The target is NovJ, a bacterial short-chain reductase (possibly one domain of it): MAKGAVEGLALSLAAELSPHIRINVVAPSLTRTPLAAAITGNETLASGIASMHALQRLGTPEDIGALAAFLVSAEAGWITGQVIGVDGGRSTLRTKG

The starting design is an 88-residue minibinder: LSSFSPNQIVTLAPPPRPPDDPAARRRAEVVAARVREAARREGVPEPSAVLEVFEDEGGRPRGVNDRWLIASEEALEVVARVLRAALA

Structure prediction before any mutation:
Amino acid sequence: MAKGAVEGLALSLAAELSPHIRINVVAPSLTRTPLAAAITGNETLASGIASMHALQRLGTPEDIGALAAFLVSAEAGWITGQVIGVDGGRSTLRTKG
Amino acid sequence: LSSFSPNQIVTLAPPPRPPDDPAARRRAEVVAARVREAARREGVPEPSAVLEVFEDEGGRPRGVNDRWLIASEEALEVVARVLRAALA
């Protein structure tokens, strides 16, 4: 619920404030935060969660940061109003059930 | 770095400006100053602003941007008020 609100507000602002500001949303995996924190100490659980991703691993802060850094750079100057998943395919690909 | 979080990150950045447009650089600097002033007035937590300096081949500054990485709805709403005030 709160994630949809952030996306809606961000896209609305991208339209309202154009052409002065580019606004994009980086959307990491929908994996629950308490479970993500618990993963660091449990190899079996971490392996199970990793297998839910098409790319077969947990995400890292570097995965998210790399896209965010690109989106704020001049090289992304034609990109605005986008919601971009950085989640190893977790939210959009059905590789198993 | 914190654990992997489901929170979204909203990136805000100005569009690129032509390198040979001093008026565009001056306008960007004025806007950046207004953004920083409005942010201080609103009590926006740092470091939600990223300042990047564009340089020429000799390493001399050609422009300045304010950039934002926002990880909460509340912070985004505050930054929205800042930007509306600065761009009015």
């Amino acid at each position: 619920m709160a994630k949809g609100a952030v996306e809606g507000l961000a896209l609305s602002l991208a339209a309202e404030l154009s052409p002065h500001i580019r606004i994009n949303v980086v959307a990491p995996s929908l994996t629950r935060t308490p479970l993500a924190a618990a993963i660091t100490g449990n190899e079996t659980l971490a392996s199970g969660i990793a297998s839910m991703h098409a790319l077969q691993r947990l995400g890292t802060p570097e995965d998210i940061g790399a896209l965010a850094a690109f989106l704020v750079s001049a090289e992304a100057g034609w990109i605005t109003g986008q919601v971009i998943g950085v989640d190893g395919g977790r939210s959009t690909l059905r590789t198993k059930g | 770095l914190s654990s992997f979080s489901p929170n979204q990150i909203v990136t805000l950045a100005p569009p690129p400006r032509p390198p040979d447009d001093p008026a565009a650089r001056r306008r960007a600097e004025v806007v950046a100053a207004r953004v920083r002033e409005a942010a201080r007035r609103e009590g926006v937590p740092e470091p939600s602003a990223v300042l990047e300096v564009f340089e020429d081949e000799g390493g001399r500054p050609r422009g300045v941007n304010d950039r934002w990485l926002i990880a909460s709805e509340e912070a985004l709403e505050v930054v929205a008020r800042v930007l509306r005030a600065a761009l009015a």

The binder's first strand pairs with a target strand, backbone to backbone, at target R22, N24 and V26. Its second helix lies against target L9, L13, E16 and L17, while target A68, L71 and V72 offer another hydrophobic patch. All structures and outcomes here are computed, not measured. Residues not marked as the target's belong to the binder.

Problem: How do T11F and P15H alter the interaction?

Solution: They are predicted to diminish it. T11 pairs with target N24 and nestles against target A68, L71 and V72, while loop residue P15 touches target H20. Phenylalanine may be too bulky for that patch, but no reliable complex emerges to show it. The start remains the running best.

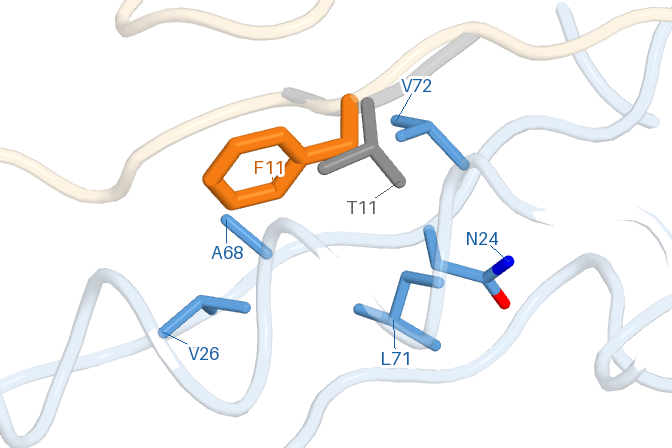
T11F beside target N24, A68, L71 and V72, with the old side chain gray, the new one orange and target residues blue. Each close-up shows one of several predicted models, with close polar atoms joined by dashes; the text goes by what most predictions agree on, which may be fewer bonds.

Problem: Do N7R and L83V improve binding?

Solution: No, predicted binding worsens, and the binder's placement becomes uncertain. Loop residue N7 only grazes target P28, whereas helical L83 rests on target L17. Valine is shorter and less suited to helices, which could contribute.

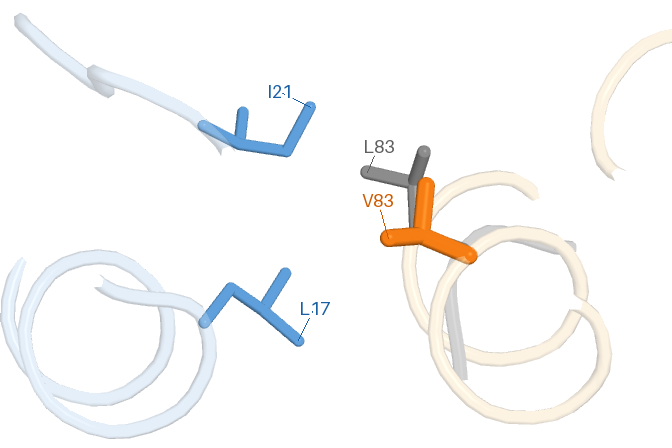
L83V with target L17 and I21.

Problem: Is the A80Q, R84K variant a gain, a loss or neutral?

Solution: A predicted loss, with no dependable structure. In the second helix, A80 sits against target L13 and R84 forms a salt bridge with target E16. Lysine keeps the charge, so crowding by glutamine is a plausible cause.

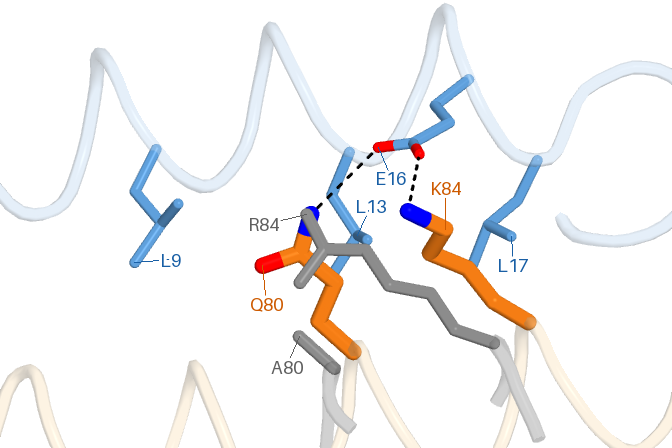
R84K and A80Q with target L9, L13, E16 and L17.

Problem: Together, are L1F, F4E, P6D and A13I affinity-enhancing, affinity-reducing or affinity-neutral?

Solution: Affinity-reducing, by prediction. The first three loop positions have little or no target contact, but strand residue A13 pairs with target R22 and meets target V72. Isoleucine might not fit there, though the complex is too uncertain to tell.

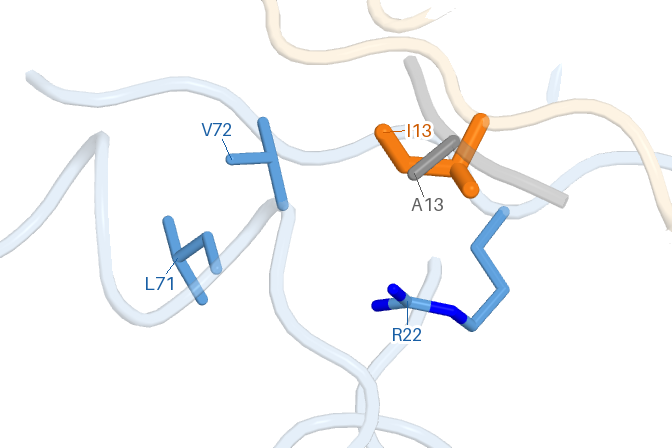
A13I with target R22, L71 and V72.

Problem: Consider F54M with L87Y. Do they raise, lower or preserve binding?

Solution: They raise predicted binding, and both enter the running best. Position 54 makes no lasting contact either way. Near the helix end, L87 touches target L17 and H20, while Y87 meets target H20 and I21, perhaps suiting that loop with its broad ring. Elsewhere, F4, L69 and R84 gain contacts with target I39, A68 and L13, respectively.

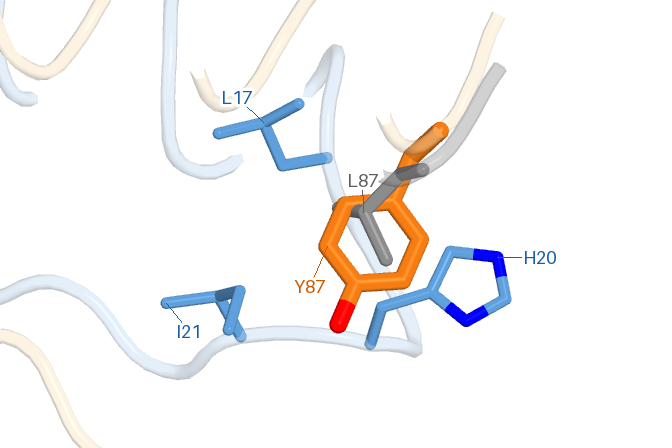
L87Y with target L17, H20 and I21.

Problem: What do M54Y and I70V do to the interaction?

Solution: They enhance it in the model, and both carry forward. Neither loop position 54 nor strand position 70 steadily touches the target, before or after. P16 gains target A74, and L83 gains target I21 as L12 loses it. The effect may be indirect, since no contact at the edited sites explains it.

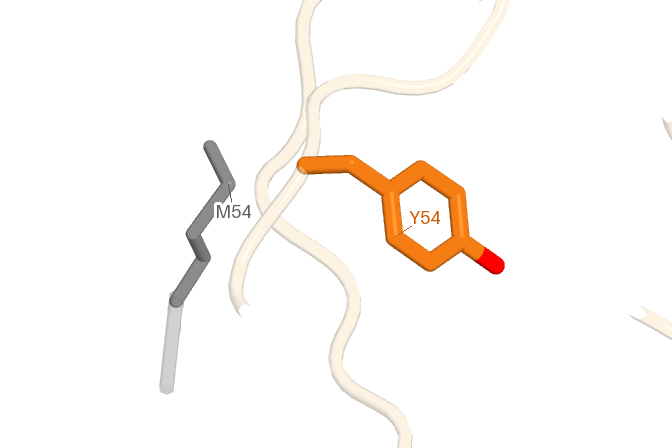
M54Y, with the old binder laid onto the new pose and no target residue close enough to draw.

Problem: Does S3K with I9V improve binding?

Solution: No, the prediction is roughly neutral, so the running best stands. Position 3 loses target L35, and P6 loses target P28. V9 keeps the backbone hydrogen bond to target V26, suggesting that the pairing tolerates a smaller branched side chain.

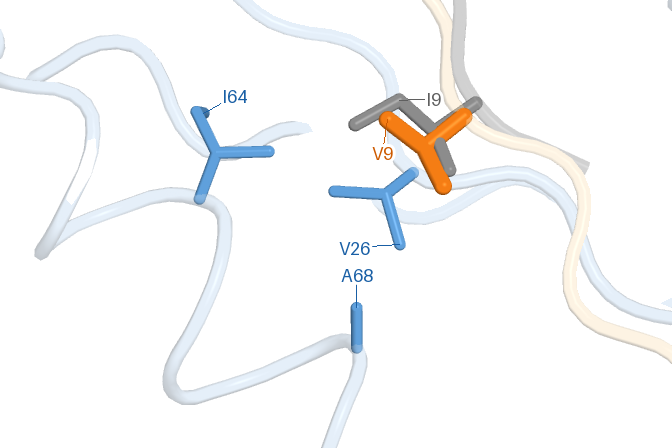
I9V with target V26, I64 and A68.

Problem: Do T11V, L12A, P15I and G58R amount to a gain, a loss or neither?

Solution: A large predicted loss. V11 still pairs with target N24, but lacks threonine's extra hydrogen bond to that backbone and loses target V72. A12 merely brushes target I23, where leucine packed. These strand losses may outweigh I15's new contacts with target P19 and R22 and its backbone bond to target H20. Loop position 58 stays out of contact.

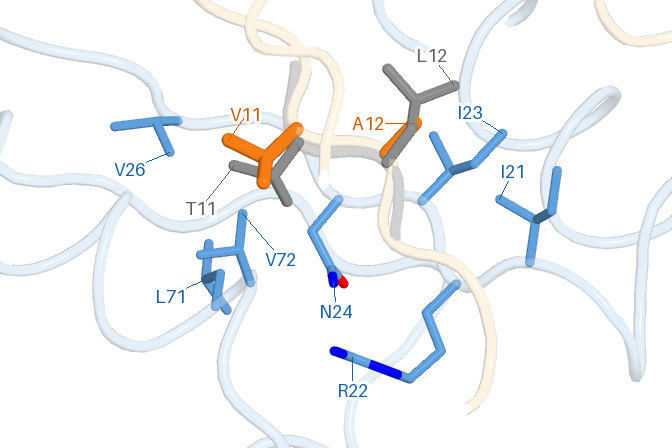
T11V and L12A with target I23, N24, L71 and V72.

Problem: How would you categorise the effect of V10P and L69S on affinity?

Solution: Strongly affinity-reducing in the prediction, with no trustworthy pose. In the running best, V10 touches target A10 and L69 touches target A68. Proline probably distorts the pairing strand, while serine offers less hydrophobic surface on the third strand.

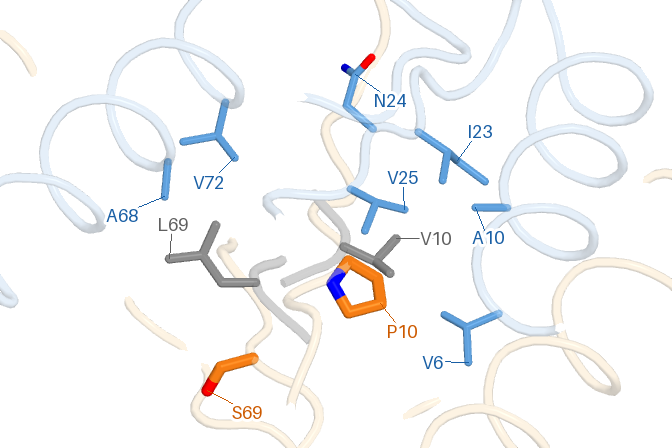
V10P and L69S with target A10, V25, A68 and V72.

Problem: Take N7W, T11Q, E73I and A88H. Does binding rise, fall or hold?

Solution: Predicted binding falls sharply, and no convincing complex forms. N7 and A88 only skim the target, and helical E73 touches target M1. T11 is far more involved, and a longer glutamine may be unable to match its bond to target N24 or its close packing.

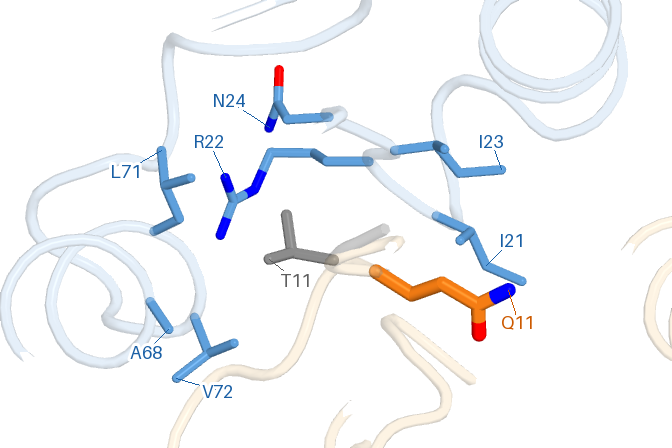
T11Q with target N24, A68, L71 and V72.

Problem: How does the interaction respond to R67E and L69E?

Solution: The modelled interaction is greatly diminished. E67 removes a like-charge pairing with target R22 and still touches target V72, but loses arginine's hydrogen bond to that residue's backbone. E69 gives up target A68. Two carboxylates seem poorly suited to this hydrophobic patch.

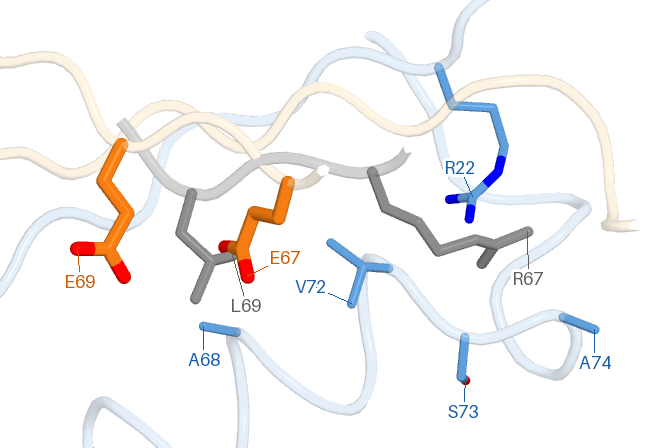
R67E and L69E with target R22, A68 and V72.

Problem: Do I9D and P14L help binding?

Solution: No, predicted binding is far worse. D9 keeps the backbone bond to target V26, but puts a charge in nonpolar surroundings. Just past the strand, L14 loses proline's backbone hydrogen bond to target R22. T11 also loses target L71, and P16 loses target A74. Either edit could be responsible.

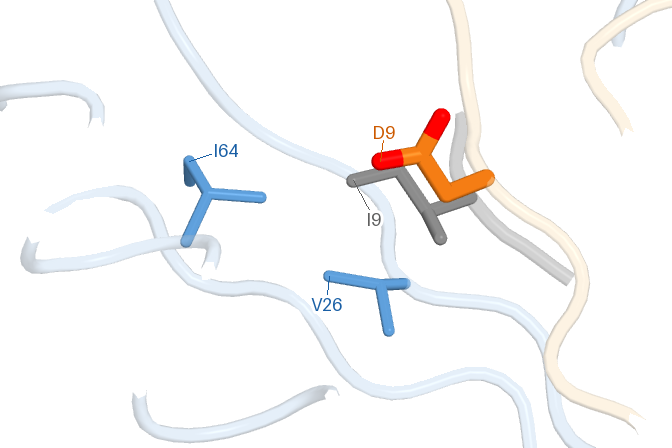
I9D with target V26 and I64.

Problem: Which label fits P14D with R84K: gain, loss or neutral?

Solution: Loss, and a large one by prediction. K84 retains the salt bridge with target E16, whereas D14 drops the bond to target R22. Contacts at F4 and L69 also disappear. Suspicion falls on replacing the proline, although the edits are not separated.

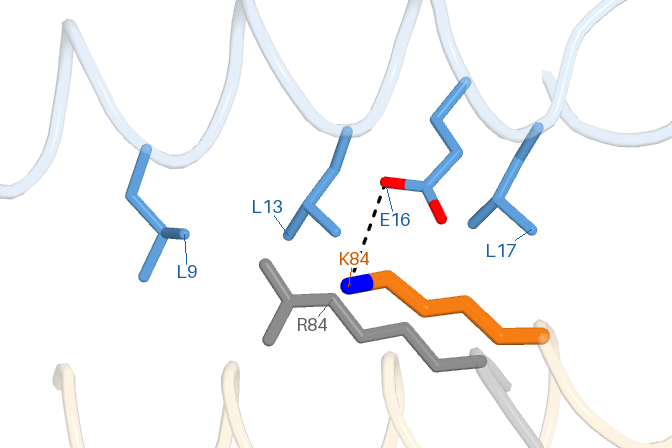
R84K with target L13, E16 and L17.

Problem: Is the combination A13S, P16R, Y87N and A88L affinity-enhancing, reducing or neutral?

Solution: About neutral in the model, and it is not carried forward. S13 keeps its strand pairing and adds hydrogen bonds to target R22 and the backbone of target V72. R16 loses close packing with target A74 and G77, N87 loses target H20 and I21, and position 88 stays marginal. Gains and losses may cancel.

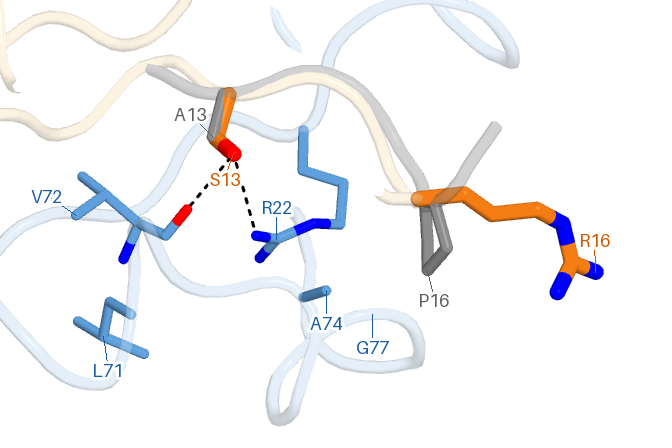
A13S and P16R with target R22, V72, A74 and G77.

Problem: Consider P14G with A88K. Is binding raised, lowered or preserved?

Solution: Predicted binding is lowered. G14 loses the bond to target R22, and K88 loses only faint contacts with target E16 and L17. Leucine, aspartate and glycine all forfeit the same bond, suggesting that proline's rigidity positions this loop.

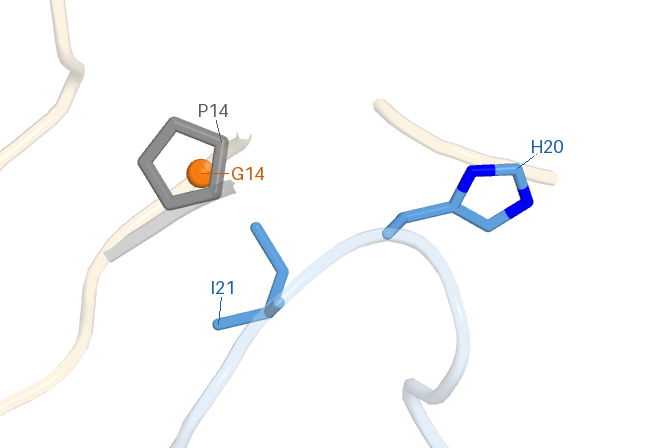
P14G with target H20 and I21.

Problem: How do Q8E, E57P, N65K and A80G alter the interaction?

Solution: They are predicted to enhance it, and all four enter the running best. Loop residue E8 keeps target K3 and V25 and trades a hydrogen bond to target E7 for packing against target E7 and A27. Its charge may suit target K3, though target E7 should repel it. Positions 57 and 65 remain without steady contact, and G80 loses most of its contact with target L13. The contacts do not clearly explain the gain.

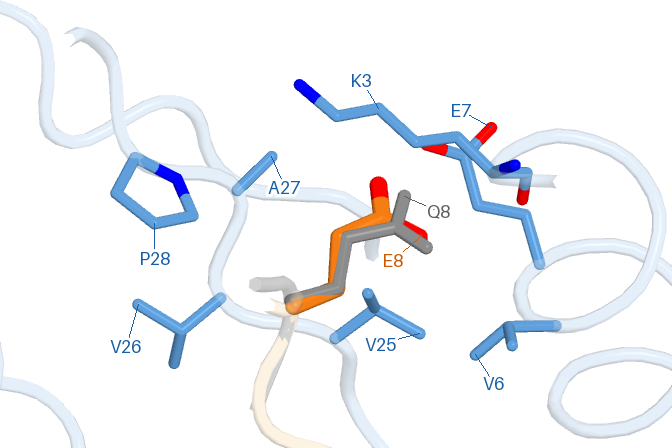
Q8E with target K3, E7, V25 and A27.

This last variant is the overall best, predicted to bind far better than the start. It carries Q8E, F54Y, E57P, N65K, I70V, A80G and L87Y.

Its sequence is: LSSFSPNEIVTLAPPPRPPDDPAARRRAEVVAARVREAARREGVPEPSAVLEVYEDPGGRPRGVKDRWLVASEEALEVVGRVLRAAYA

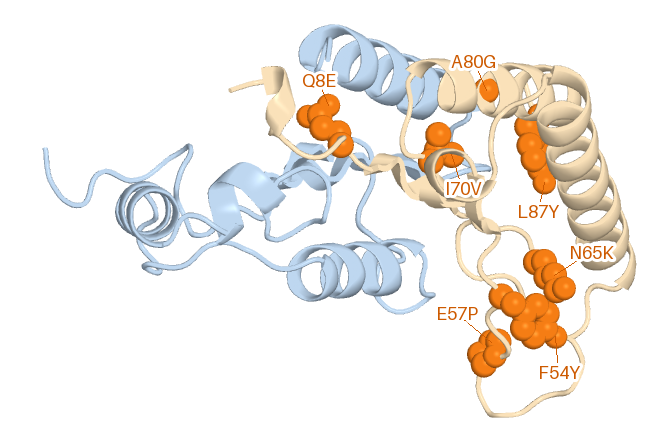
The final complex, with the target pale blue, the binder pale orange and side chains that differ from the start as orange spheres.

The predictions favor a binder whose residues 9 to 13 pair with target R22, N24 and V26. That strand appears to want isoleucine or valine at 9, valine at 10, threonine at 11 for both packing and hydrogen bonding, leucine at 12, and a small residue at 13. Proline seems preferred at 14, perhaps for its shape, since its bond to target R22 is not evident in the final complex.

Around the strand, the predictions favor R67 and a hydrophobic residue at 69 against target V72 and A68. On the helix, they favor leucines at 76 and 83, a small residue at 80, a positive charge at 84 for target E16, and probably tyrosine at 87. Because every variant combines edits, these preferences are inferences. They argue against proline within the pairing strand, bulk at 11 or 13, and negative charge at 9, 67 or 69.